# An antibody Fv against a phage gp6-like head-tail connector protein

The target is a phage gp6-like head-tail connector protein, from a family that helps join a phage's capsid to its tail.

Target sequence: MAQYVTLEELKQHLNVDFDTDDTYISGLIEPVQLVIESYLNAPLDTFVKDNKIDARIWHAVRILVANYYANREEVTFATPNIIPGHVMLLLQPLKRYT

Starting Fv: VH: EVQLVESGGGLVQPGGSLRLSCAASGFTIRSSDMNWVRQAPGKGLEWVGQIKSLFDGGTTHYAESVKGRFTISRDDSKNSLYLQMNSLKTEDTAVYYCARLDTYGGYLFDYWGQGTTVTVSS VL: DIVMTQTPLSLSVTPGQPASISCKSSQSVDFFGVFDGLNWVLQKPGQSPQRLIYEASNRDSGVPDRFSGSGSGTDFTLKISRVEAEDVGVYYCMQIKDGSTFGQGTKLEIK

The site combines a loop rich in charged residues, Val48 to Asp54, with a helical surface that includes Thr46, Ala55, Arg56, His59, His86 and Leu90. The heavy chain covers the loop and Arg56, while the light chain meets His59 and the area around Leu90. Binder residues carry the prefix H: or L:, target residues have none, and numbering is sequential along each chain. All structures and outcomes here are computed, not measured, and real binding may differ.

## 1. H:Gly106Trp

H:Gly106Trp, in CDR-H3, comes out far behind the starting design in the prediction. The glycine only grazes Ala55, and with tryptophan the Fv cannot be placed reliably. There is probably no room for an indole ring here.

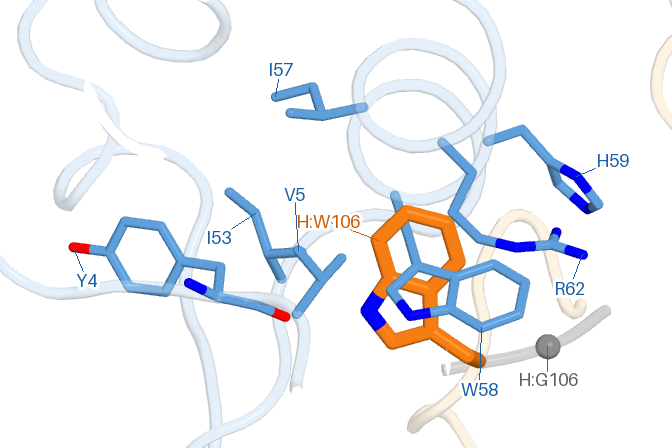
H:Gly106Trp overlaid on the earlier pose near Ile53, Trp58 and His59, with the old residue gray, the new one orange and target residues blue. Each close-up shows one of several predicted models, with close polar atoms joined by dashes; the description keeps to bonds found in a majority of the models.

## 2. H:Ser32Tyr

H:Ser32Tyr, in CDR-H1, is predicted to boost binding and becomes the running best. The serine's hydrogen bond to Lys49 gives way to light contact with Lys49 and Asp50. Nearby, H:Ser31 now packs against Lys49, H:Arg100 is no longer close to that lysine, and H:Tyr104 loses its packing with Asp54. Relief of the repulsion between arginine and lysine may explain the gain.

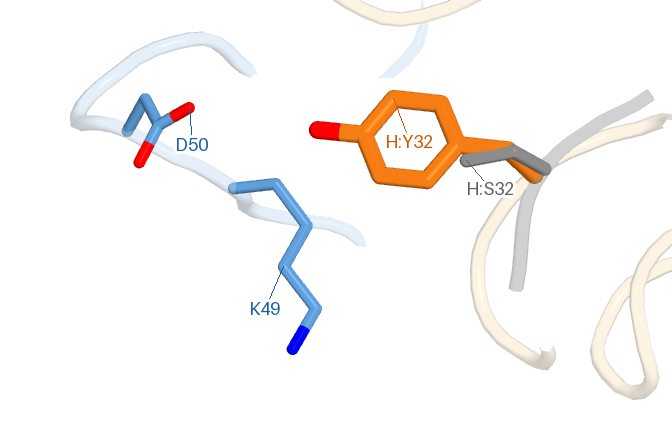
H:Ser32Tyr beside the target's Lys49 and Asp50.

## 3. L:Phe32Tyr

With L:Phe32Tyr, in CDR-L1, the prediction is about level with the running best, so phenylalanine stays. Either ring lies against His86, Leu89 and Leu90, and the added hydroxyl appears tolerated without being useful. Elsewhere, H:Tyr104 regains contact with Asp54.

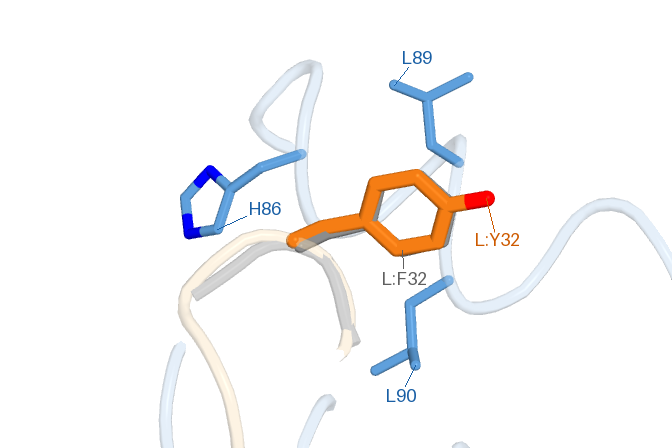
L:Phe32Tyr with His86, Leu89 and Leu90.

## 4. H:Gly105Tyr

The CDR-H3 substitution H:Gly105Tyr is predicted to diminish binding sharply. Glycine brushes Lys52 and Ile53, whereas tyrosine rests against Lys52, but neighbouring H:Tyr104 loses Val48. The added side chain may gain its contact by disturbing the fit of the loop.

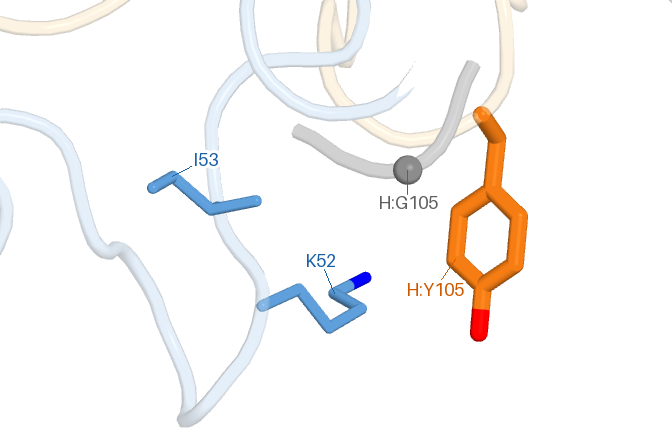
H:Gly105Tyr near Lys52 and Ile53.

## 5. H:Tyr32Val

H:Tyr32Val falls far behind the running best in the prediction. Tyrosine only skims Lys49 and Asp50, yet valine leaves the model without a dependable complex. Such light contacts do not explain so large a loss, though a short, branched side chain might support CDR-H1 differently.

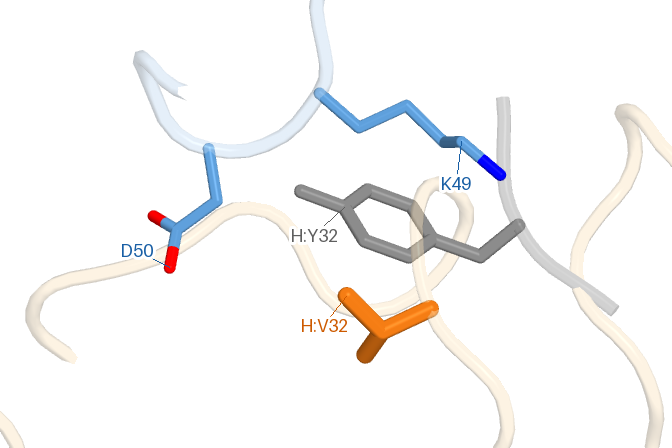
H:Tyr32Val alongside Lys49 and Asp50.

## 6. H:Tyr104Trp

Enlarging a CDR-H3 ring with H:Tyr104Trp is predicted to diminish binding. Tyrosine lies across Phe47, Val48, Lys49, Lys52 and Ile53. Tryptophan keeps the first three and adds Asp54, but gives up Lys52 and Ile53, and the salt bridge from H:Asp102 to Lys52 disappears. The larger ring seems a poorer match for this loop.

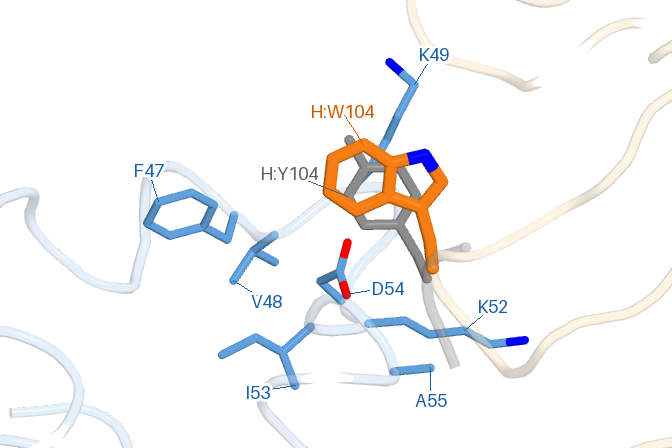
H:Tyr104Trp with Phe47 to Lys49 and Lys52 to Ala55.

## 7. H:Tyr104Arg

At the same position, H:Tyr104Arg comes out far behind in the prediction. No reliable arrangement emerges, so the arginine's contacts are unknown. Removing the ring and bringing a positive charge toward Lys49 and Lys52 are both plausible costs.

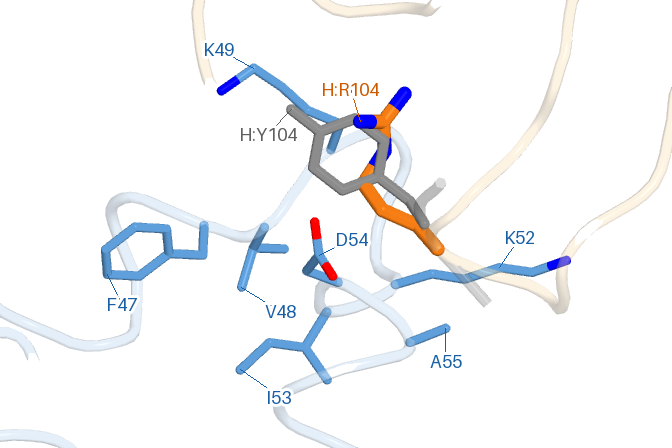
H:Tyr104Arg among Phe47, Val48, Lys49 and Lys52.

## 8. L:Phe35His

L:Phe35His, in CDR-L1, is predicted to diminish binding greatly. Phenylalanine sits against Arg56, His59 and Leu90, while the histidine variant has no trustworthy placement. A smaller, more polar ring presumably cannot supply the same hydrophobic packing.

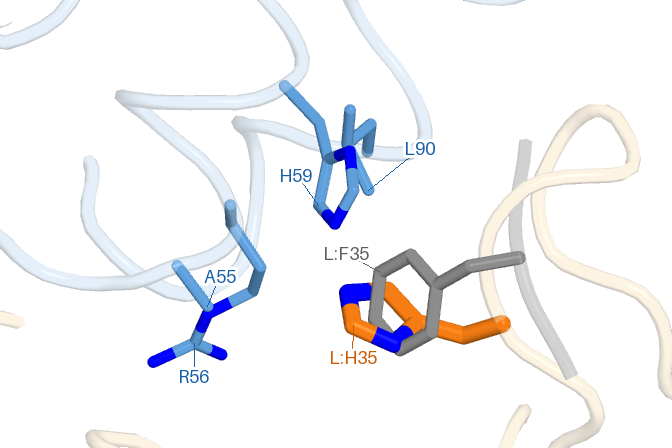
L:Phe35His near Ala55, Arg56, His59 and Leu90.

## 9. H:Gly105Val

The prediction puts H:Gly105Val far behind the running best. Like tyrosine at this position, valine packs against Lys52 while H:Tyr104 loses Val48. The H:Asp102 salt bridge and the packing of H:Ser31 against Lys49 also go. New packing elsewhere (H:Tyr32 with Lys49, H:Phe55 with Arg96, H:Tyr104 with Asp54) does not compensate, suggesting that even a modest side chain shifts the heavy chain unfavorably.

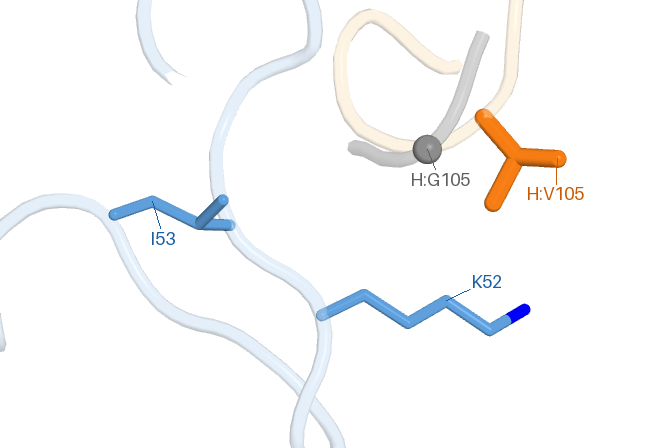
H:Gly105Val beside Lys52 and Ile53.

## 10. L:Phe35Thr

L:Phe35Thr trails by a wide margin in the prediction. The model cannot settle on a complex for this variant. Threonine is probably too short and polar to replace a ring that spans Arg56, His59 and Leu90.

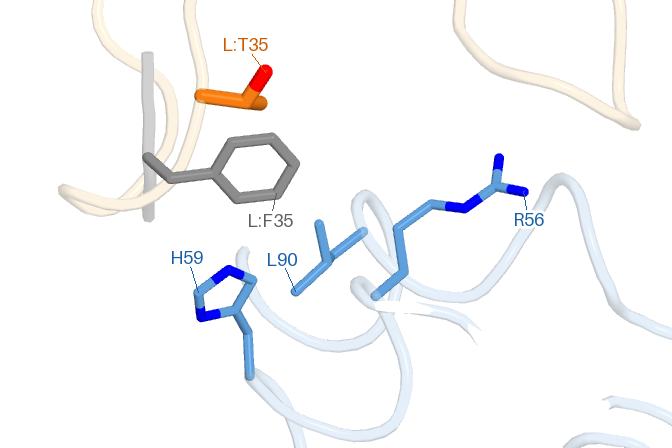
L:Phe35Thr with Arg56, His59 and Leu90.

## 11. H:Thr103Tyr

In CDR-H3, H:Thr103Tyr is predicted to diminish binding severely. Threonine hydrogen-bonds to Asp54, and its backbone pairs with that of Ala55; with tyrosine, the placement of the Fv is uncertain. Backbone pairing requires a close approach, which a bulky ring may obstruct.

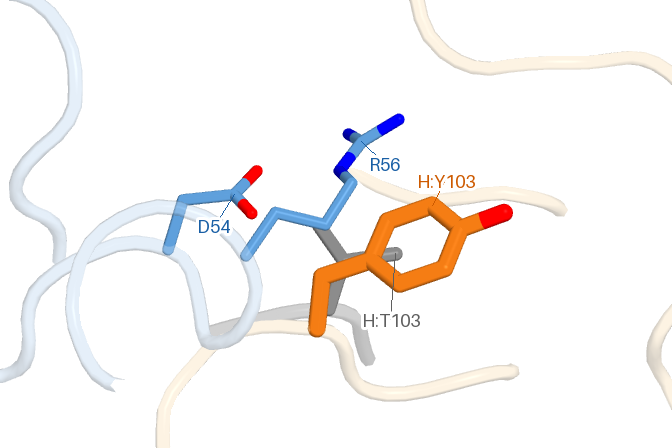
H:Thr103Tyr near Asp54 and Arg56.

## 12. L:Glu55Asp

L:Glu55Asp, in CDR-L2, comes out behind in the prediction. Glutamate hydrogen-bonds to His59, which aspartate scarcely reaches, and H:Tyr104 picks up Asp54 without offsetting the loss. Since the charge is unchanged, the missing methylene is the likely cause.

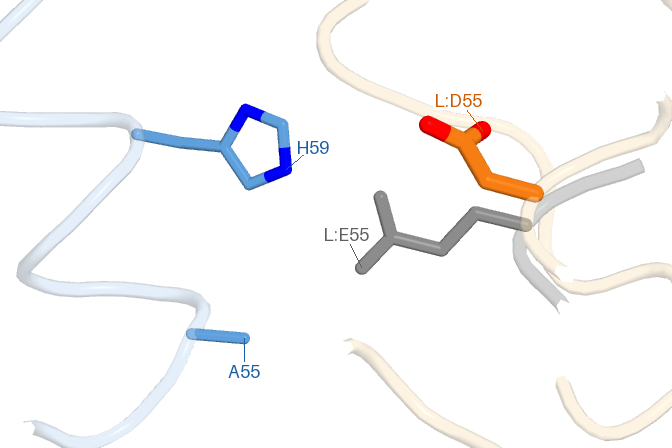
L:Glu55Asp alongside Ala55 and His59.

## 13. H:Ser31Asp

H:Ser31Asp, in CDR-H1, comes out ahead in the prediction and joins H:Tyr32 in the running best. Serine hydrogen-bonds to Lys49 and packs against it. Aspartate keeps the packing and forms a salt bridge, so the gain probably comes from giving the lysine an oppositely charged partner with little added bulk.

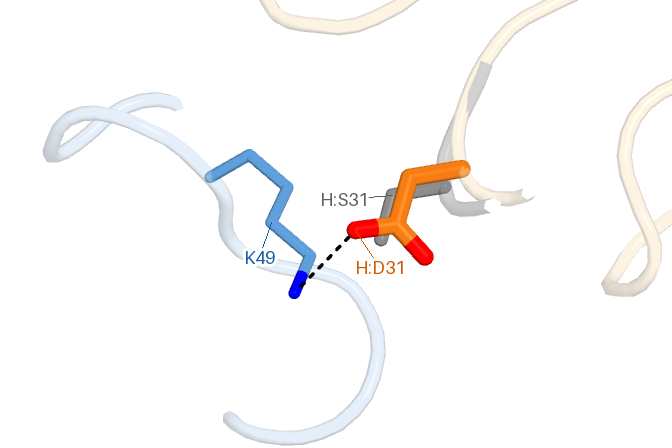
H:Ser31Asp beside Lys49.

## 14. L:Phe32Tyr

Applied to the design carrying H:Asp31, L:Phe32Tyr leaves predicted binding essentially unchanged and is not kept. The ring still covers His86, Leu89 and Leu90, so this patch appears to accept either aromatic in both backgrounds.

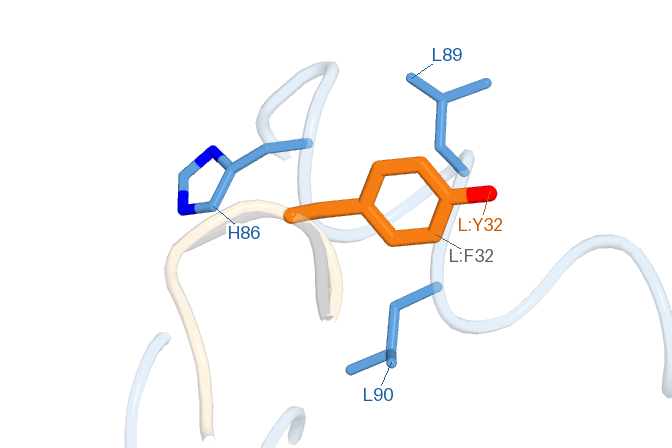
L:Phe32Tyr next to His86, Leu89 and Leu90.

## 15. H:Phe55Leu

The CDR-H2 substitution H:Phe55Leu is predicted to boost binding and is carried forward with H:Asp31 and H:Tyr32. Phenylalanine packs against Lys49 and has a backbone hydrogen bond with Arg96, whereas leucine rests on Thr46 instead. The smaller hydrophobic side chain may fit more comfortably, but the contacts alone do not explain the gain.

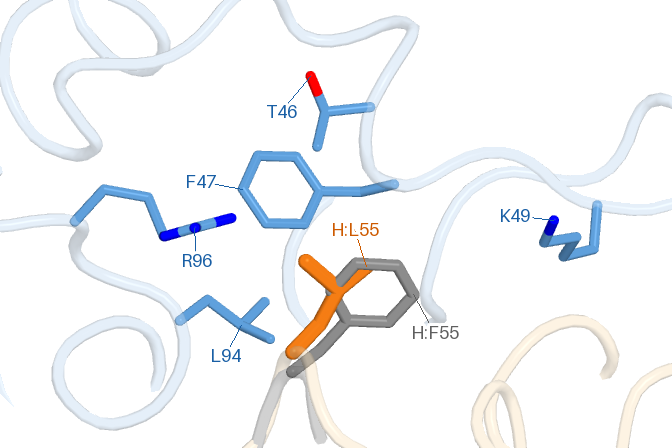
H:Phe55Leu with Thr46, Phe47, Lys49, Leu94 and Arg96.

## 16. H:Tyr104Trp

On the updated running best, H:Tyr104Trp comes out behind in the prediction. This time both rings contact Phe47, Val48, Lys49, Lys52 and Asp54, while H:Leu55 moves from Thr46 to Leu94. With the local partners unchanged, the cost may lie in how the heavy chain adjusts around the larger ring.

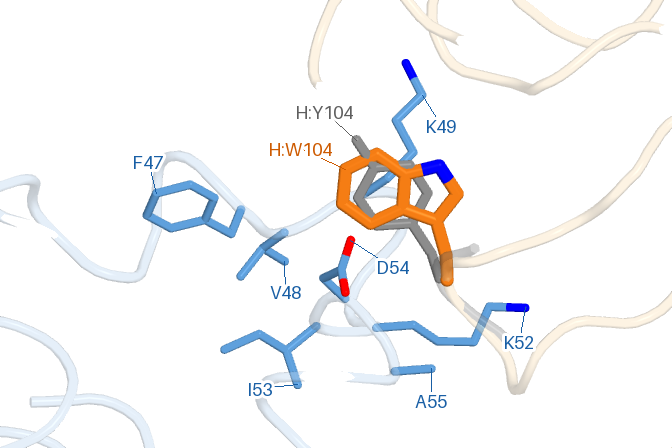
H:Tyr104Trp among Phe47, Val48, Lys49, Lys52 and Asp54.

## 17. H:Gly105Trp

H:Gly105Trp is predicted to diminish binding. Tryptophan turns a glancing contact with Lys52 into packing, so the contacts offer no clear reason for the loss. As tyrosine and valine also fall behind, the loop may need a backbone shape that glycine adopts most easily.

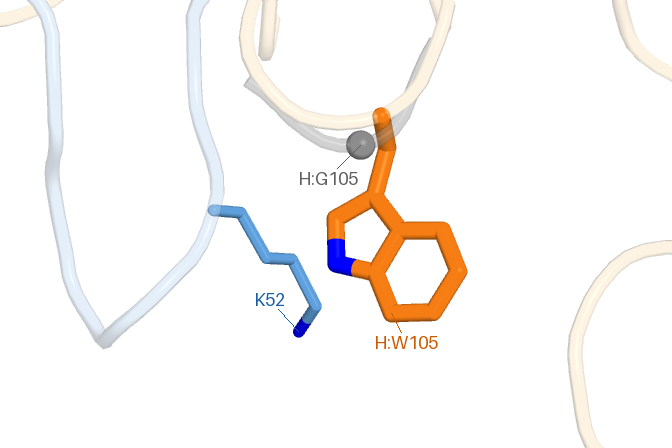
H:Gly105Trp near Lys52.

## 18. L:Phe35Tyr

Adding a hydroxyl through L:Phe35Tyr leaves the variant far behind in the prediction. Phenylalanine here packs against His59; tyrosine also reaches Leu90, while H:Leu55 loses Thr46. These changes hardly account for the size of the drop. A penalty for burying a polar group would fit the histidine and threonine results too.

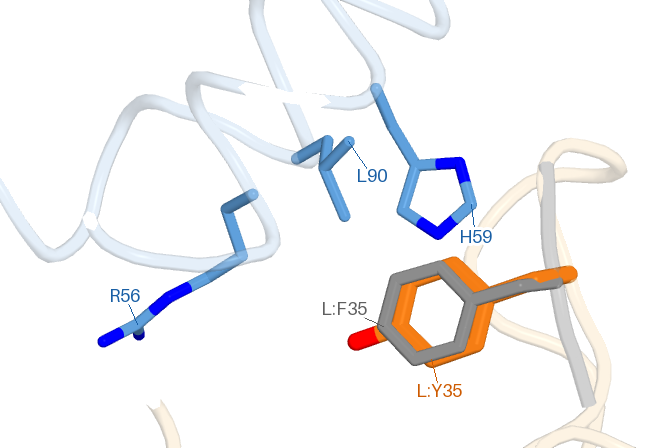
L:Phe35Tyr beside Arg56, His59 and Leu90.

## The best design and what the target wants

The best design carries H:Ser31Asp/H:Ser32Tyr/H:Phe55Leu. It comes out far ahead of the start in the prediction, and its interface is modelled with moderate confidence.

Final Fv: VH: EVQLVESGGGLVQPGGSLRLSCAASGFTIRDYDMNWVRQAPGKGLEWVGQIKSLLDGGTTHYAESVKGRFTISRDDSKNSLYLQMNSLKTEDTAVYYCARLDTYGGYLFDYWGQGTTVTVSS VL: DIVMTQTPLSLSVTPGQPASISCKSSQSVDFFGVFDGLNWVLQKPGQSPQRLIYEASNRDSGVPDRFSGSGSGTDFTLKISRVEAEDVGVYYCMQIKDGSTFGQGTKLEIK

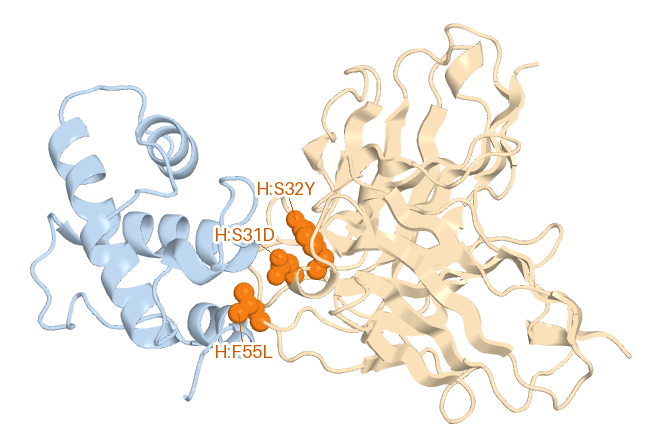
The whole final complex, with the target pale blue, the binder pale orange and the side chains from H:Ser31Asp/H:Ser32Tyr/H:Phe55Leu as orange spheres.

The predictions favor acidic partners for the target's basic residues: H:Asp31 for Lys49, H:Asp102 for Lys52 and H:Asp56 for Arg56, although only the first is tested directly. Nearby, they prefer H:Tyr32 to serine or valine, and H:Leu55 to phenylalanine.

CDR-H3 appears to need a close fit. H:Thr103 supplies hydrogen bonds to Asp54 and Ala55, H:Tyr104 spreads across the target's loop, and the unvaried H:Tyr107 meets Ala55 and Arg56. H:Gly105 and H:Gly106 come out ahead of every replacement tried.

On the light chain, the favored design covers the helical surface with hydrophobic side chains: L:Phe31, L:Phe32, L:Val34 and L:Phe35. Tyrosine is acceptable in place of L:Phe32, but L:Phe35 seems to need its nonpolar ring, and L:Glu55 its full reach to His59.

The predictions argue against adding bulk from H:Thr103 through H:Gly106, placing positive charge near Lys49 and Lys52, or making L:Phe35 more polar. A new contact is a poor guide by itself, since several variants gain one and still fall behind.